The target is a zinicin-like metallopeptidase from Corynebacterium.

Target sequence: MAVPRYRTRSLRFDQAVLEAYAPLQNAYFDQLAGVDLAVDTVPRMRLRADMTVLPDDIVADGPVPLGRILQAGVDSQGLPTRARIVIFRAPVEQRCTNAYERAELLTWILTALIANYLNVSPEDIDSGFEY

Starting minibinder sequence: SKSFIERFREFLREFAKDPELADFAAESGAELLRIFRRAGADPEEELTKLRAGRRSDIGFLADNFLRWLERRRR

Predicted starting complex, target first:
């Protein structure tokens, strides 16, 4: 079998995320220059009243986070960090039956997160924005 | 007949078969189990409240459990 080893599915998902991001990154090249893109398998986050992370920096389907944006800041050692978009693979894949649906959902998530980051309406970025 | 807690544990065993989910299942499953035990007589109502979106870190797990229960409904 020519199938690559144990990370083939994760690599294909990462590629799909990059493909969905590329036209947005190209359209907003200067504004997104300071933003990193990452993929985590599961959402490891808590939202409580005493947290500084607010829900509008999260794209979700009901209680299920699909992605979030983390603003630039400092890490636990006081070193500067870049802004970062994080996509959650397992929630996204659970909502898709094929590559076409995955690409559409990823575009929707990224459009919403970038709109939040740039403080613009998602419709300003993608007139076909909906879920 | 299986109790709600036993069904949740069965779900967690199946959910954690994916090695990418195993650590998350252990951490978030333990928290969700504590929530269900504190709910006493009606943990299913508590599960429904969690679907309303107050705790995002366990919302994914709760949603998966509800979907798993629906597939096994009798």
């Amino acid at each position: 079998m020519a199938v690559p080893r144990y990370r083939t599915r994760s690599l294909r998902f990462d590629q799909a995320v990059l493909e969905a991001y590329a036209p947005l990154q190209n359209a907003y090249f200067d504004q997104l220059a300071g933003v990193d893109l990452a993929v985590d398998t599961v959402p490891r986050m808590r939202l409580r009243a005493d947290m500084t992370v607010l829900p509008d920096d999260i794209v979700a389907d009901g209680p299920v986070p699909l992605g979030r944006i983390l603003q630039a800041g400092v890490d636990s050692q006081g070193l500067p960090t870049r802004a970062r978009i994080v996509i959650f693979r397992a929630p996204v894949e659970q909502r898709c039956t094929n590559a076409y649906e995955r690409a559409e959902l990823l575009t929707w998530i990224l459009t919403a997160l970038i709109a939040n980051y740039l403080n613009v309406s998602p419709e300003d970025i993608d007139s076909g924005f909906e879920y | 007949s299986k109790s709600f807690i036993e069904r949740f544990r069965e779900f967690l065993r199946e959910f954690a078969k994916d090695p990418e989910l195993a650590d998350f299942a252990a951490e978030s499953g333990a928290e969700l189990l504590r929530i269900f035990r504190r709910a006493g007589a009606d943990p299913e109502e508590e599960l429904t409240k969690l679907r309303a979106g107050r705790r995002s870190d366990i919302g994914f797990l709760a949603d998966n459990f509800l979907r798993w229960l629906e597939r096994r409904r009798r």

All structures and all effects of mutations described here are computational predictions, not measurements.

## Trial 1: E27H and E31D

Here E27H and E31D are examined together, with the starting design as the reference. Predicted binding is greatly diminished. In the reference, these glutamates on the binder's helix 2 form salt bridges with target R44 and R46, respectively, whereas the variant cannot be placed reliably on the target. Histidine removes a negative charge and aspartate shortens the reach of another, but their effects cannot be separated.

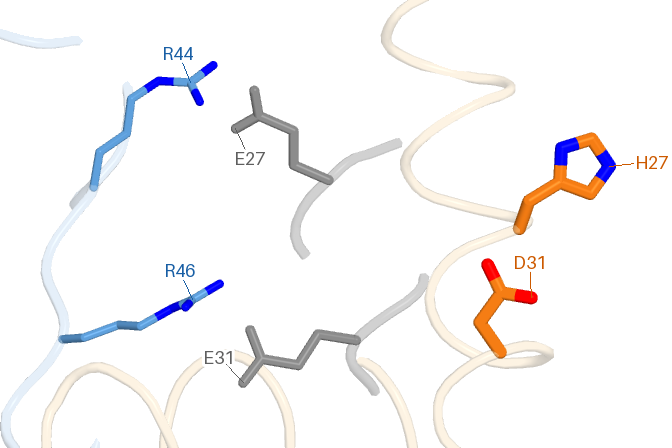
E27H and E31D are laid onto the reference pose near target R44 and R46, with old side chains in gray, new ones in orange and target residues in blue. Dashes in these pictures mark polar contacts in a single prediction; a bond that most other predictions lack is treated as absent in the text.

## Trial 2: F60L

The F60L substitution sharply reduces predicted affinity. From the binder's helix 4, F60 rests against target P43, V64, A90, P91 and Q94, a largely nonpolar patch. With leucine, no dependable binding arrangement emerges. Hydrophobicity alone seems insufficient, and the patch probably needs the broad face of the ring.

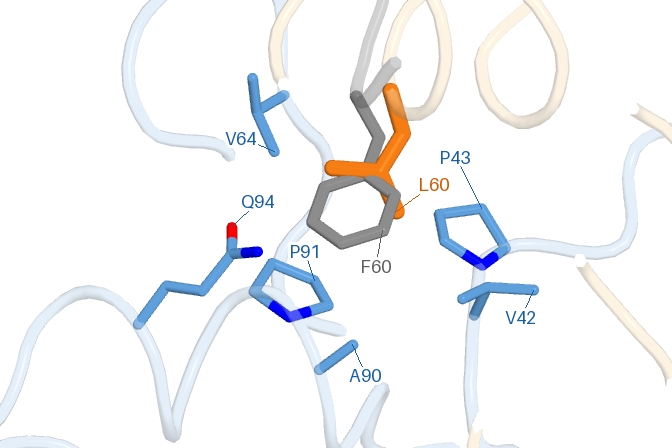
F60L is shown among target V42, P43, V64, A90, P91 and Q94.

## Trial 3: R74Q

The R74Q variant is predicted to bind the target far better. Position 74 is the binder's C-terminal residue, and neither arginine nor glutamine makes a lasting contact there. Elsewhere, binder E27 loses its salt bridge with target R44, so the contacts do not explain the gain. One possibility is that a less positive binder suits this arginine-rich site. R74Q is carried forward in the new reference.

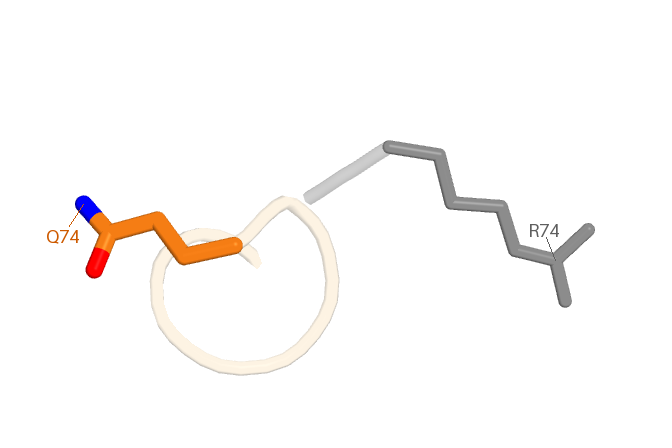
R74Q is shown with the old binder laid onto the new pose and no target residue near enough to draw.

## Trial 4: E20R

E20R amounts to a large loss for predicted binding. On the binder's helix 2, E20 forms a salt bridge with target R89. Arginine still lies against R89 and finds a new partner in target E93, but it brings positive charge close to target R9 and R89. That repulsion, together with the lost pairing, probably outweighs the new salt bridge.

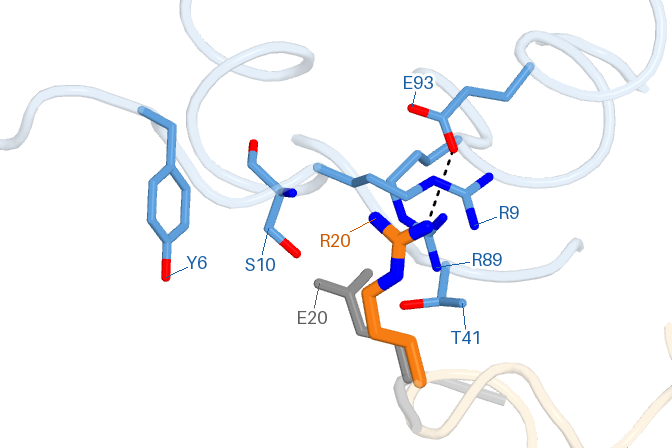
E20R is shown with target Y6, R9, S10, T41, R89 and E93.

## Trial 5: A52G

Compared with the reference, A52G is expected to bind less well. A52, on the binder's helix 3, only grazes target P63, and glycine does the same. The contacts therefore offer little explanation, although glycine's flexibility may make the helix less stable.

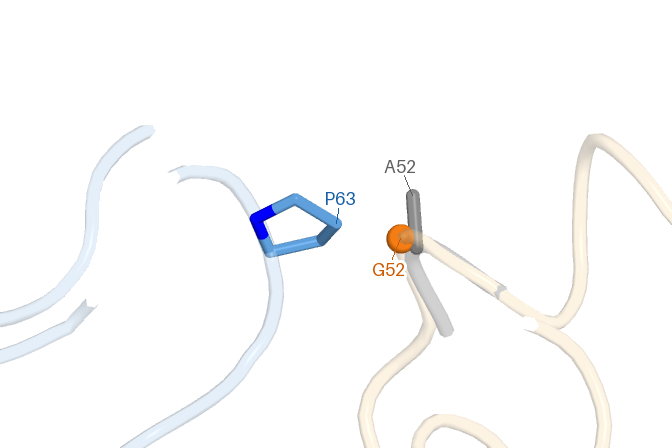
A52G is shown beside target P63.

## Trial 6: D18T

Under D18T, predicted affinity falls steeply. D18 lies in the binder loop before helix 2 and forms a salt bridge with target R9. Threonine has no charge with which to maintain that pairing, and the variant's position on the target becomes uncertain. The aspartate appears to anchor this loop.

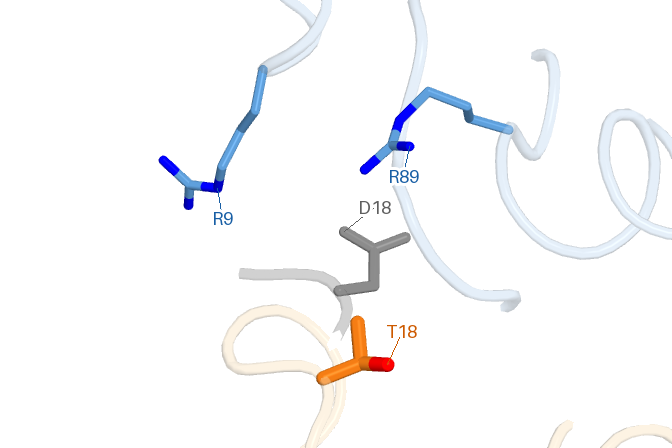
D18T is shown near target R9 and R89.

## Trial 7: R54P

Here R54P is examined, and modelled binding is diminished. In the loop between binder helices 3 and 4, R54 lies against target A49 and makes a backbone hydrogen bond with target L47, though its charge is close to target R46. Proline keeps the hydrogen bond and leans on L47 instead of A49, while binder E20 gains a salt bridge with target R9. The lost A49 contact or the stiffer loop may cost more than these improved charge interactions return.

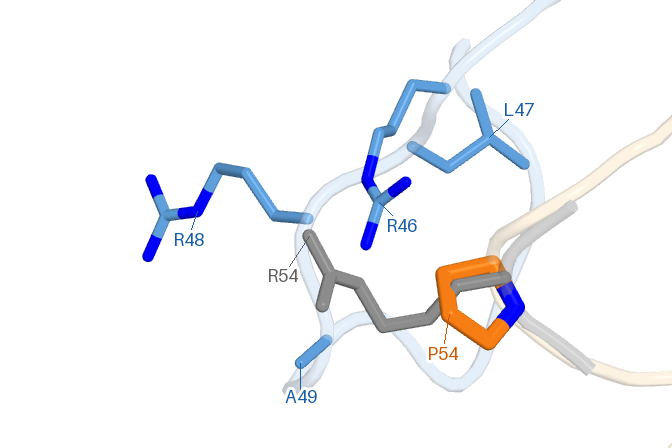
R54P is shown alongside target R46, L47, R48 and A49.

## Trial 8: L21K and R54D

Together, L21K and R54D greatly reduce predicted affinity. In the reference, L21 on binder helix 2 brushes target T41, V42 and A90, and binder R54 engages target L47 and A49. Aspartate might seem a natural partner for nearby target R46, yet the variant finds no reliable placement. Lysine may be poorly tolerated beside a mostly nonpolar surface, but either mutation could be responsible.

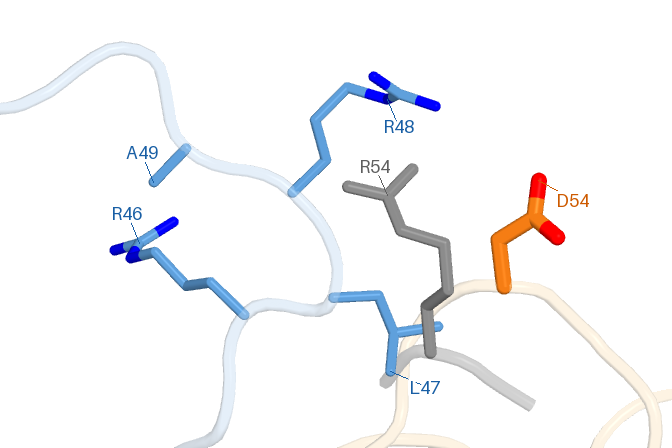
R54D is shown with target R46, L47, R48 and A49.

## Trial 9: F24G

The F24G variant is predicted to bind far worse. F24 extends from binder helix 2 to cover target V42, and without its ring the modelled complex is poorly defined. Glycine both removes the packing surface and tends to weaken helices, so the two effects may combine.

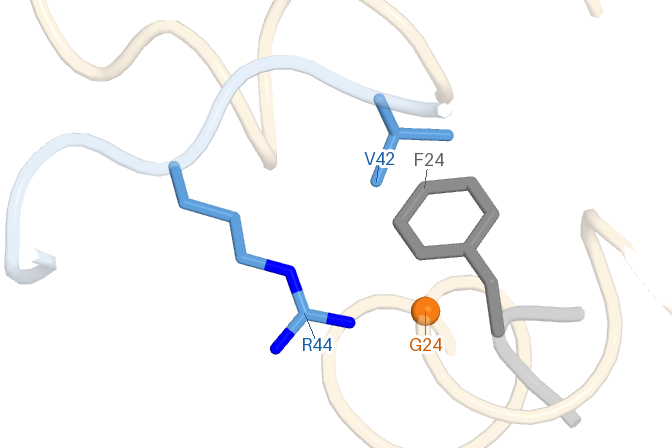
F24G is shown near target V42 and R44.

## Trial 10: R67D

R67D is a large loss for computed binding. On binder helix 4, R67 sits close to target R95, so reversing its charge might be expected to turn repulsion into attraction. Instead, the variant has no well-defined position on the target, a result the contacts do not explain. Arginine's long side chain may contribute something that a simple tally of charges misses.

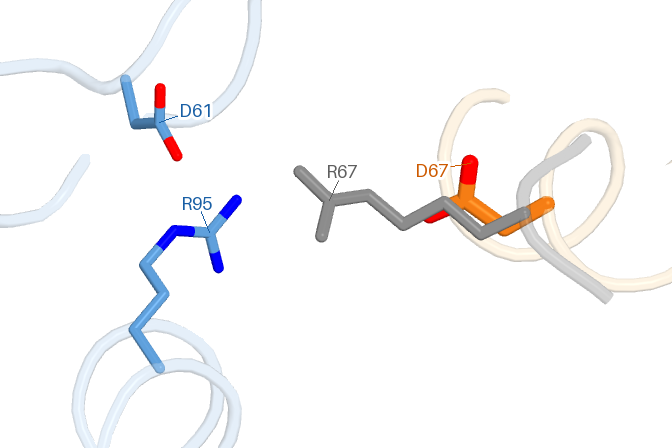
R67D is shown with target D61 and R95.

## Trial 11: A52D and R54I

Against the reference, the combination of A52D and R54I is predicted to be far worse. At binder position 52, aspartate only skims target P63, as alanine does. Isoleucine at binder position 54 settles against target L47, M51 and T52, giving up the A49 contact and the backbone hydrogen bond to L47. Binder S56 also loses its hydrogen bond to the backbone of target R44, while binder D63 gains a salt bridge with target R95. The new contacts apparently do not make up for the lost ones, though neither mutation can be blamed alone.

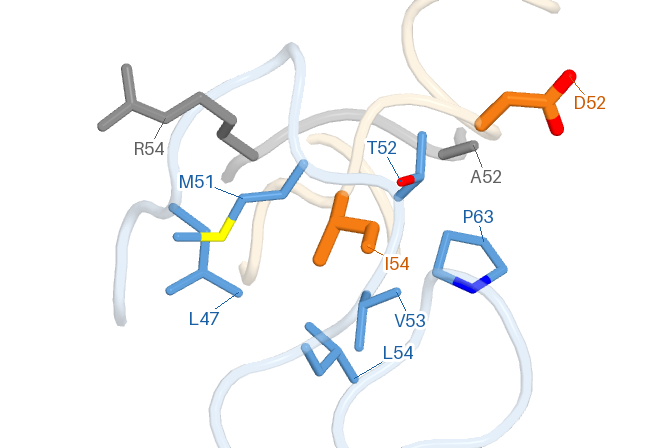
A52D and R54I are shown near target L47, M51, T52 and P63, with the old binder laid onto the new pose.

## Trial 12: D57Q and F60Y

Under D57Q and F60Y, both on binder helix 4, modelled affinity drops sharply. In the reference, D57 makes a backbone hydrogen bond with target P43 and lies against target R44, while F60 fits among target V42, P43, A90, P91 and Q94. The variant yields no trustworthy complex. Glutamine removes a negative charge beside an arginine, and tyrosine adds a hydroxyl that may be hard to bury. Either could account for the decline.

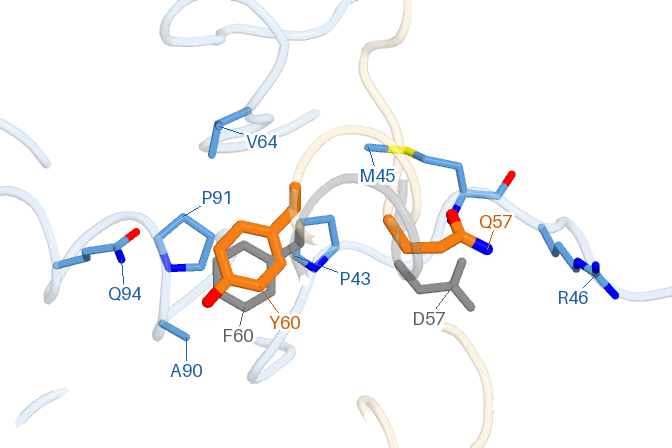
D57Q and F60Y are shown with target P43, M45, R46, V64, A90, P91 and Q94.

## Trial 13: F24E

Here F24E is examined. Predicted binding is strongly diminished. Glutamate still touches target V42 and adds a salt bridge with target R44, and binder D63 gains one with target R95. As with F24G, the likely cost is the missing ring, whose nonpolar surface seems to be worth more than the added ion pairs.

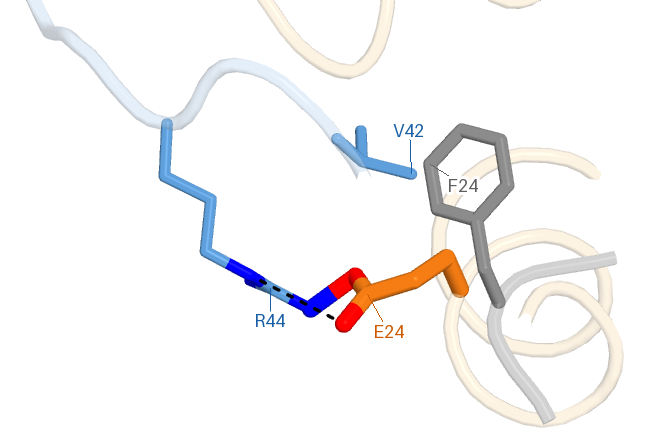
F24E is shown beside target V42 and R44.

## Trial 14: D18N and F24Y

The paired substitutions D18N and F24Y reduce predicted affinity. Asparagine gives up the salt bridge with target R9 and finds no stable partner, while tyrosine remains against target V42. The binder also shifts, so that its R54 loses the backbone hydrogen bond with target L47, and its S56 loses both packing and hydrogen bonding to target P43. The lost charge recalls D18T, but the tyrosine hydroxyl may contribute as well.

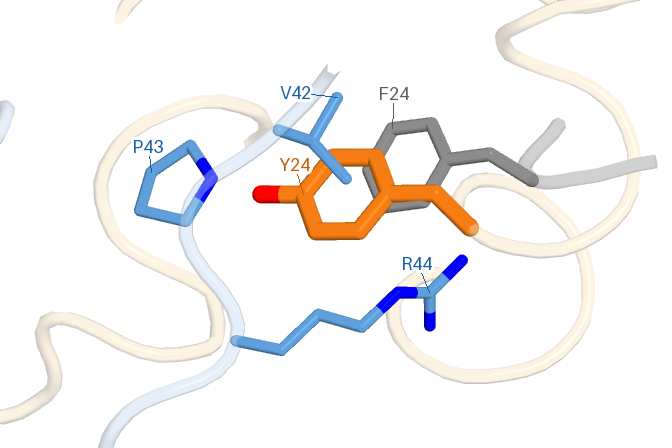
F24Y is shown with target V42, P43 and R44.

## Trial 15: A52Y

The A52Y variant is predicted to bind better. Where alanine scarcely reaches target P63, tyrosine packs against it. Aromatic rings associate favorably with proline rings, which plausibly turns a marginal contact into a useful one. A52Y joins R74Q in the reference.

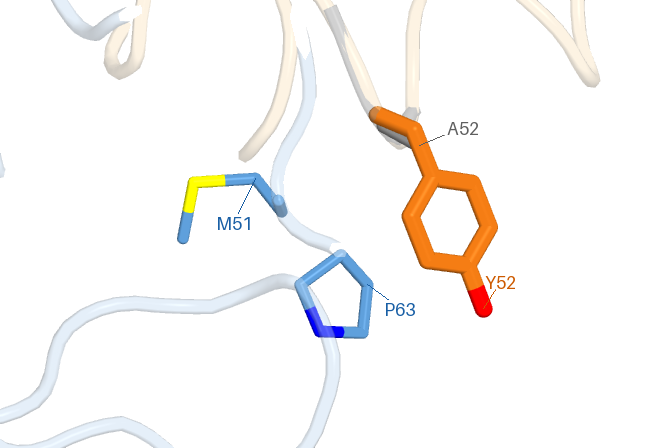
A52Y is shown near target M51 and P63.

## Trial 16: R67L

R67L is a large loss for predicted binding. Leucine removes the positive charge near target R95 but makes no persistent contact of its own. Because leucine suits helices well, poor helix formation is unlikely to explain both this result and R67D. Arginine's reach may matter, although the contacts leave the cause unresolved.

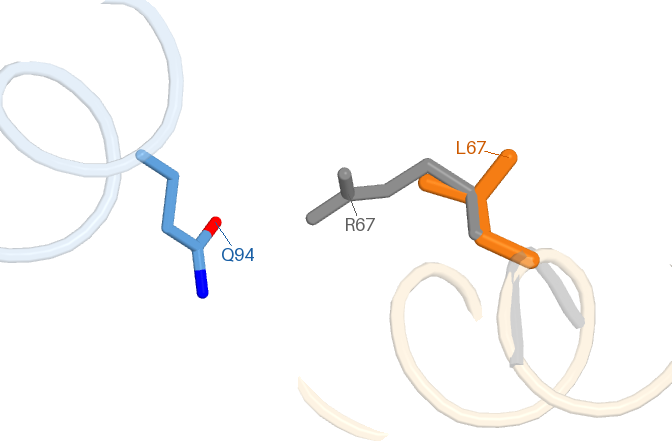
R67L is shown with target Q94.

## Trial 17: E20L

Relative to the reference, E20L is computed to bind far worse. Leucine exchanges the salt bridge with target R89 for packing against target Y6, R9 and S10. Binder P19 also meets target Y6, while binder D57 no longer rests on target R44. Taken with E20R, this suggests that position 20 needs negative charge more than additional contact surface.

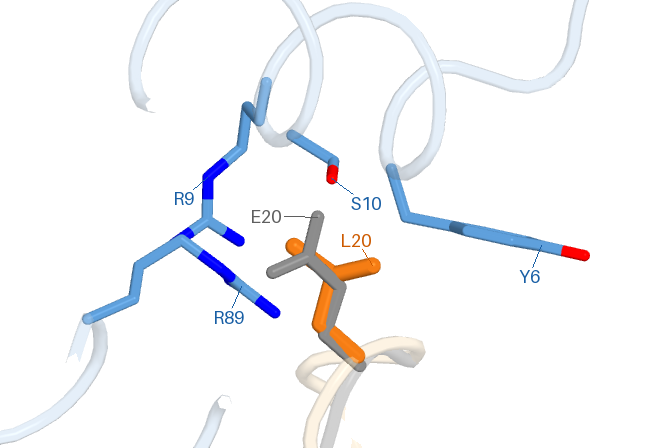
E20L is shown among target Y6, R9, S10 and R89.

## Trial 18: K49R and N64S

Under K49R and N64S, predicted affinity rises. Position 49 on binder helix 3 has no consistent target contact before or after, and serine at position 64 on helix 4 preserves asparagine's hydrogen bond to target Q94. Elsewhere, binder E20 gains hydrogen bonds to target S10 and T41, while binder D18 approaches the like charge of target E93. Binder S56 loses its hydrogen bond to the backbone of target R44, and binder F60 loses contact with target V64. A small adjustment of fit may underlie the gain, but neither mutation can be credited separately. Both are carried forward.

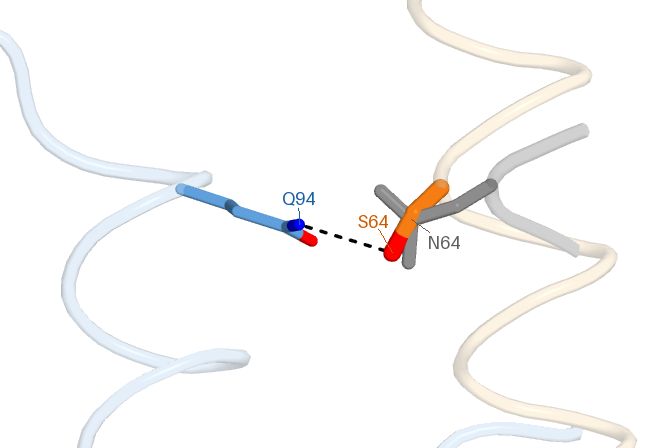
N64S is shown beside target Q94.

## The resulting design

The best design combines K49R, A52Y, N64S and R74Q. It is predicted to bind far better than the starting design, and its interface is modelled with confidence.

Final sequence: SKSFIERFREFLREFAKDPELADFAAESGAELLRIFRRAGADPEEELTRLRYGRRSDIGFLADSFLRWLERRRQ

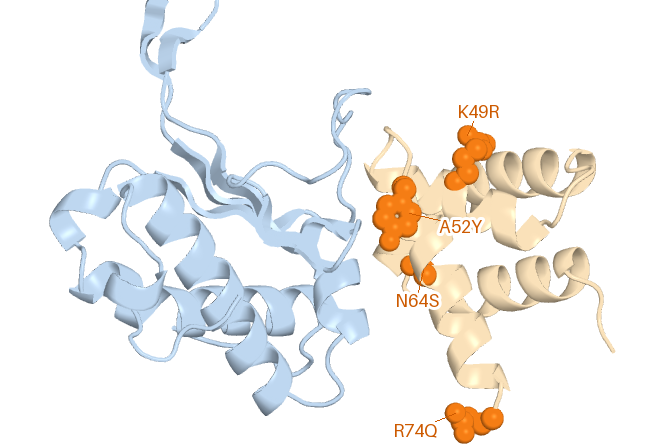
The whole final complex is shown with the target in pale blue, the binder in pale orange and side chains that differ from the start as orange spheres.

## What this target wants from a binder

The predictions favor aromatic packing flanked by well-placed acidic residues. Phenylalanine is preferred at binder position 60, against target V42, P43, A90, P91 and Q94, and at binder position 24, against target V42. Tyrosine at binder position 52 extends the packing to target P63. Binder D18 and E20 are best kept acidic, facing target R9 and R89.

In the final model, binder R54, S56 and D57 hydrogen-bond to the target backbone between P43 and L47, and binder D57 and D63 pair with target R44 and R95, respectively. Binder L21 supplies nonpolar contact with target T41 and A90, and a small polar side chain at binder position 64 reaches target Q94. Arginine is favored at binder position 67, where it ultimately packs against target R95 despite their shared charge. At the binder's C-terminus, glutamine is favored over arginine for reasons the contacts do not reveal.

The predictions argue against replacing either interface phenylalanine with a smaller side chain, removing the negative charge at binder position 18 or 20, placing glycine at position 52, or replacing binder R54 or R67 merely because a target arginine lies nearby.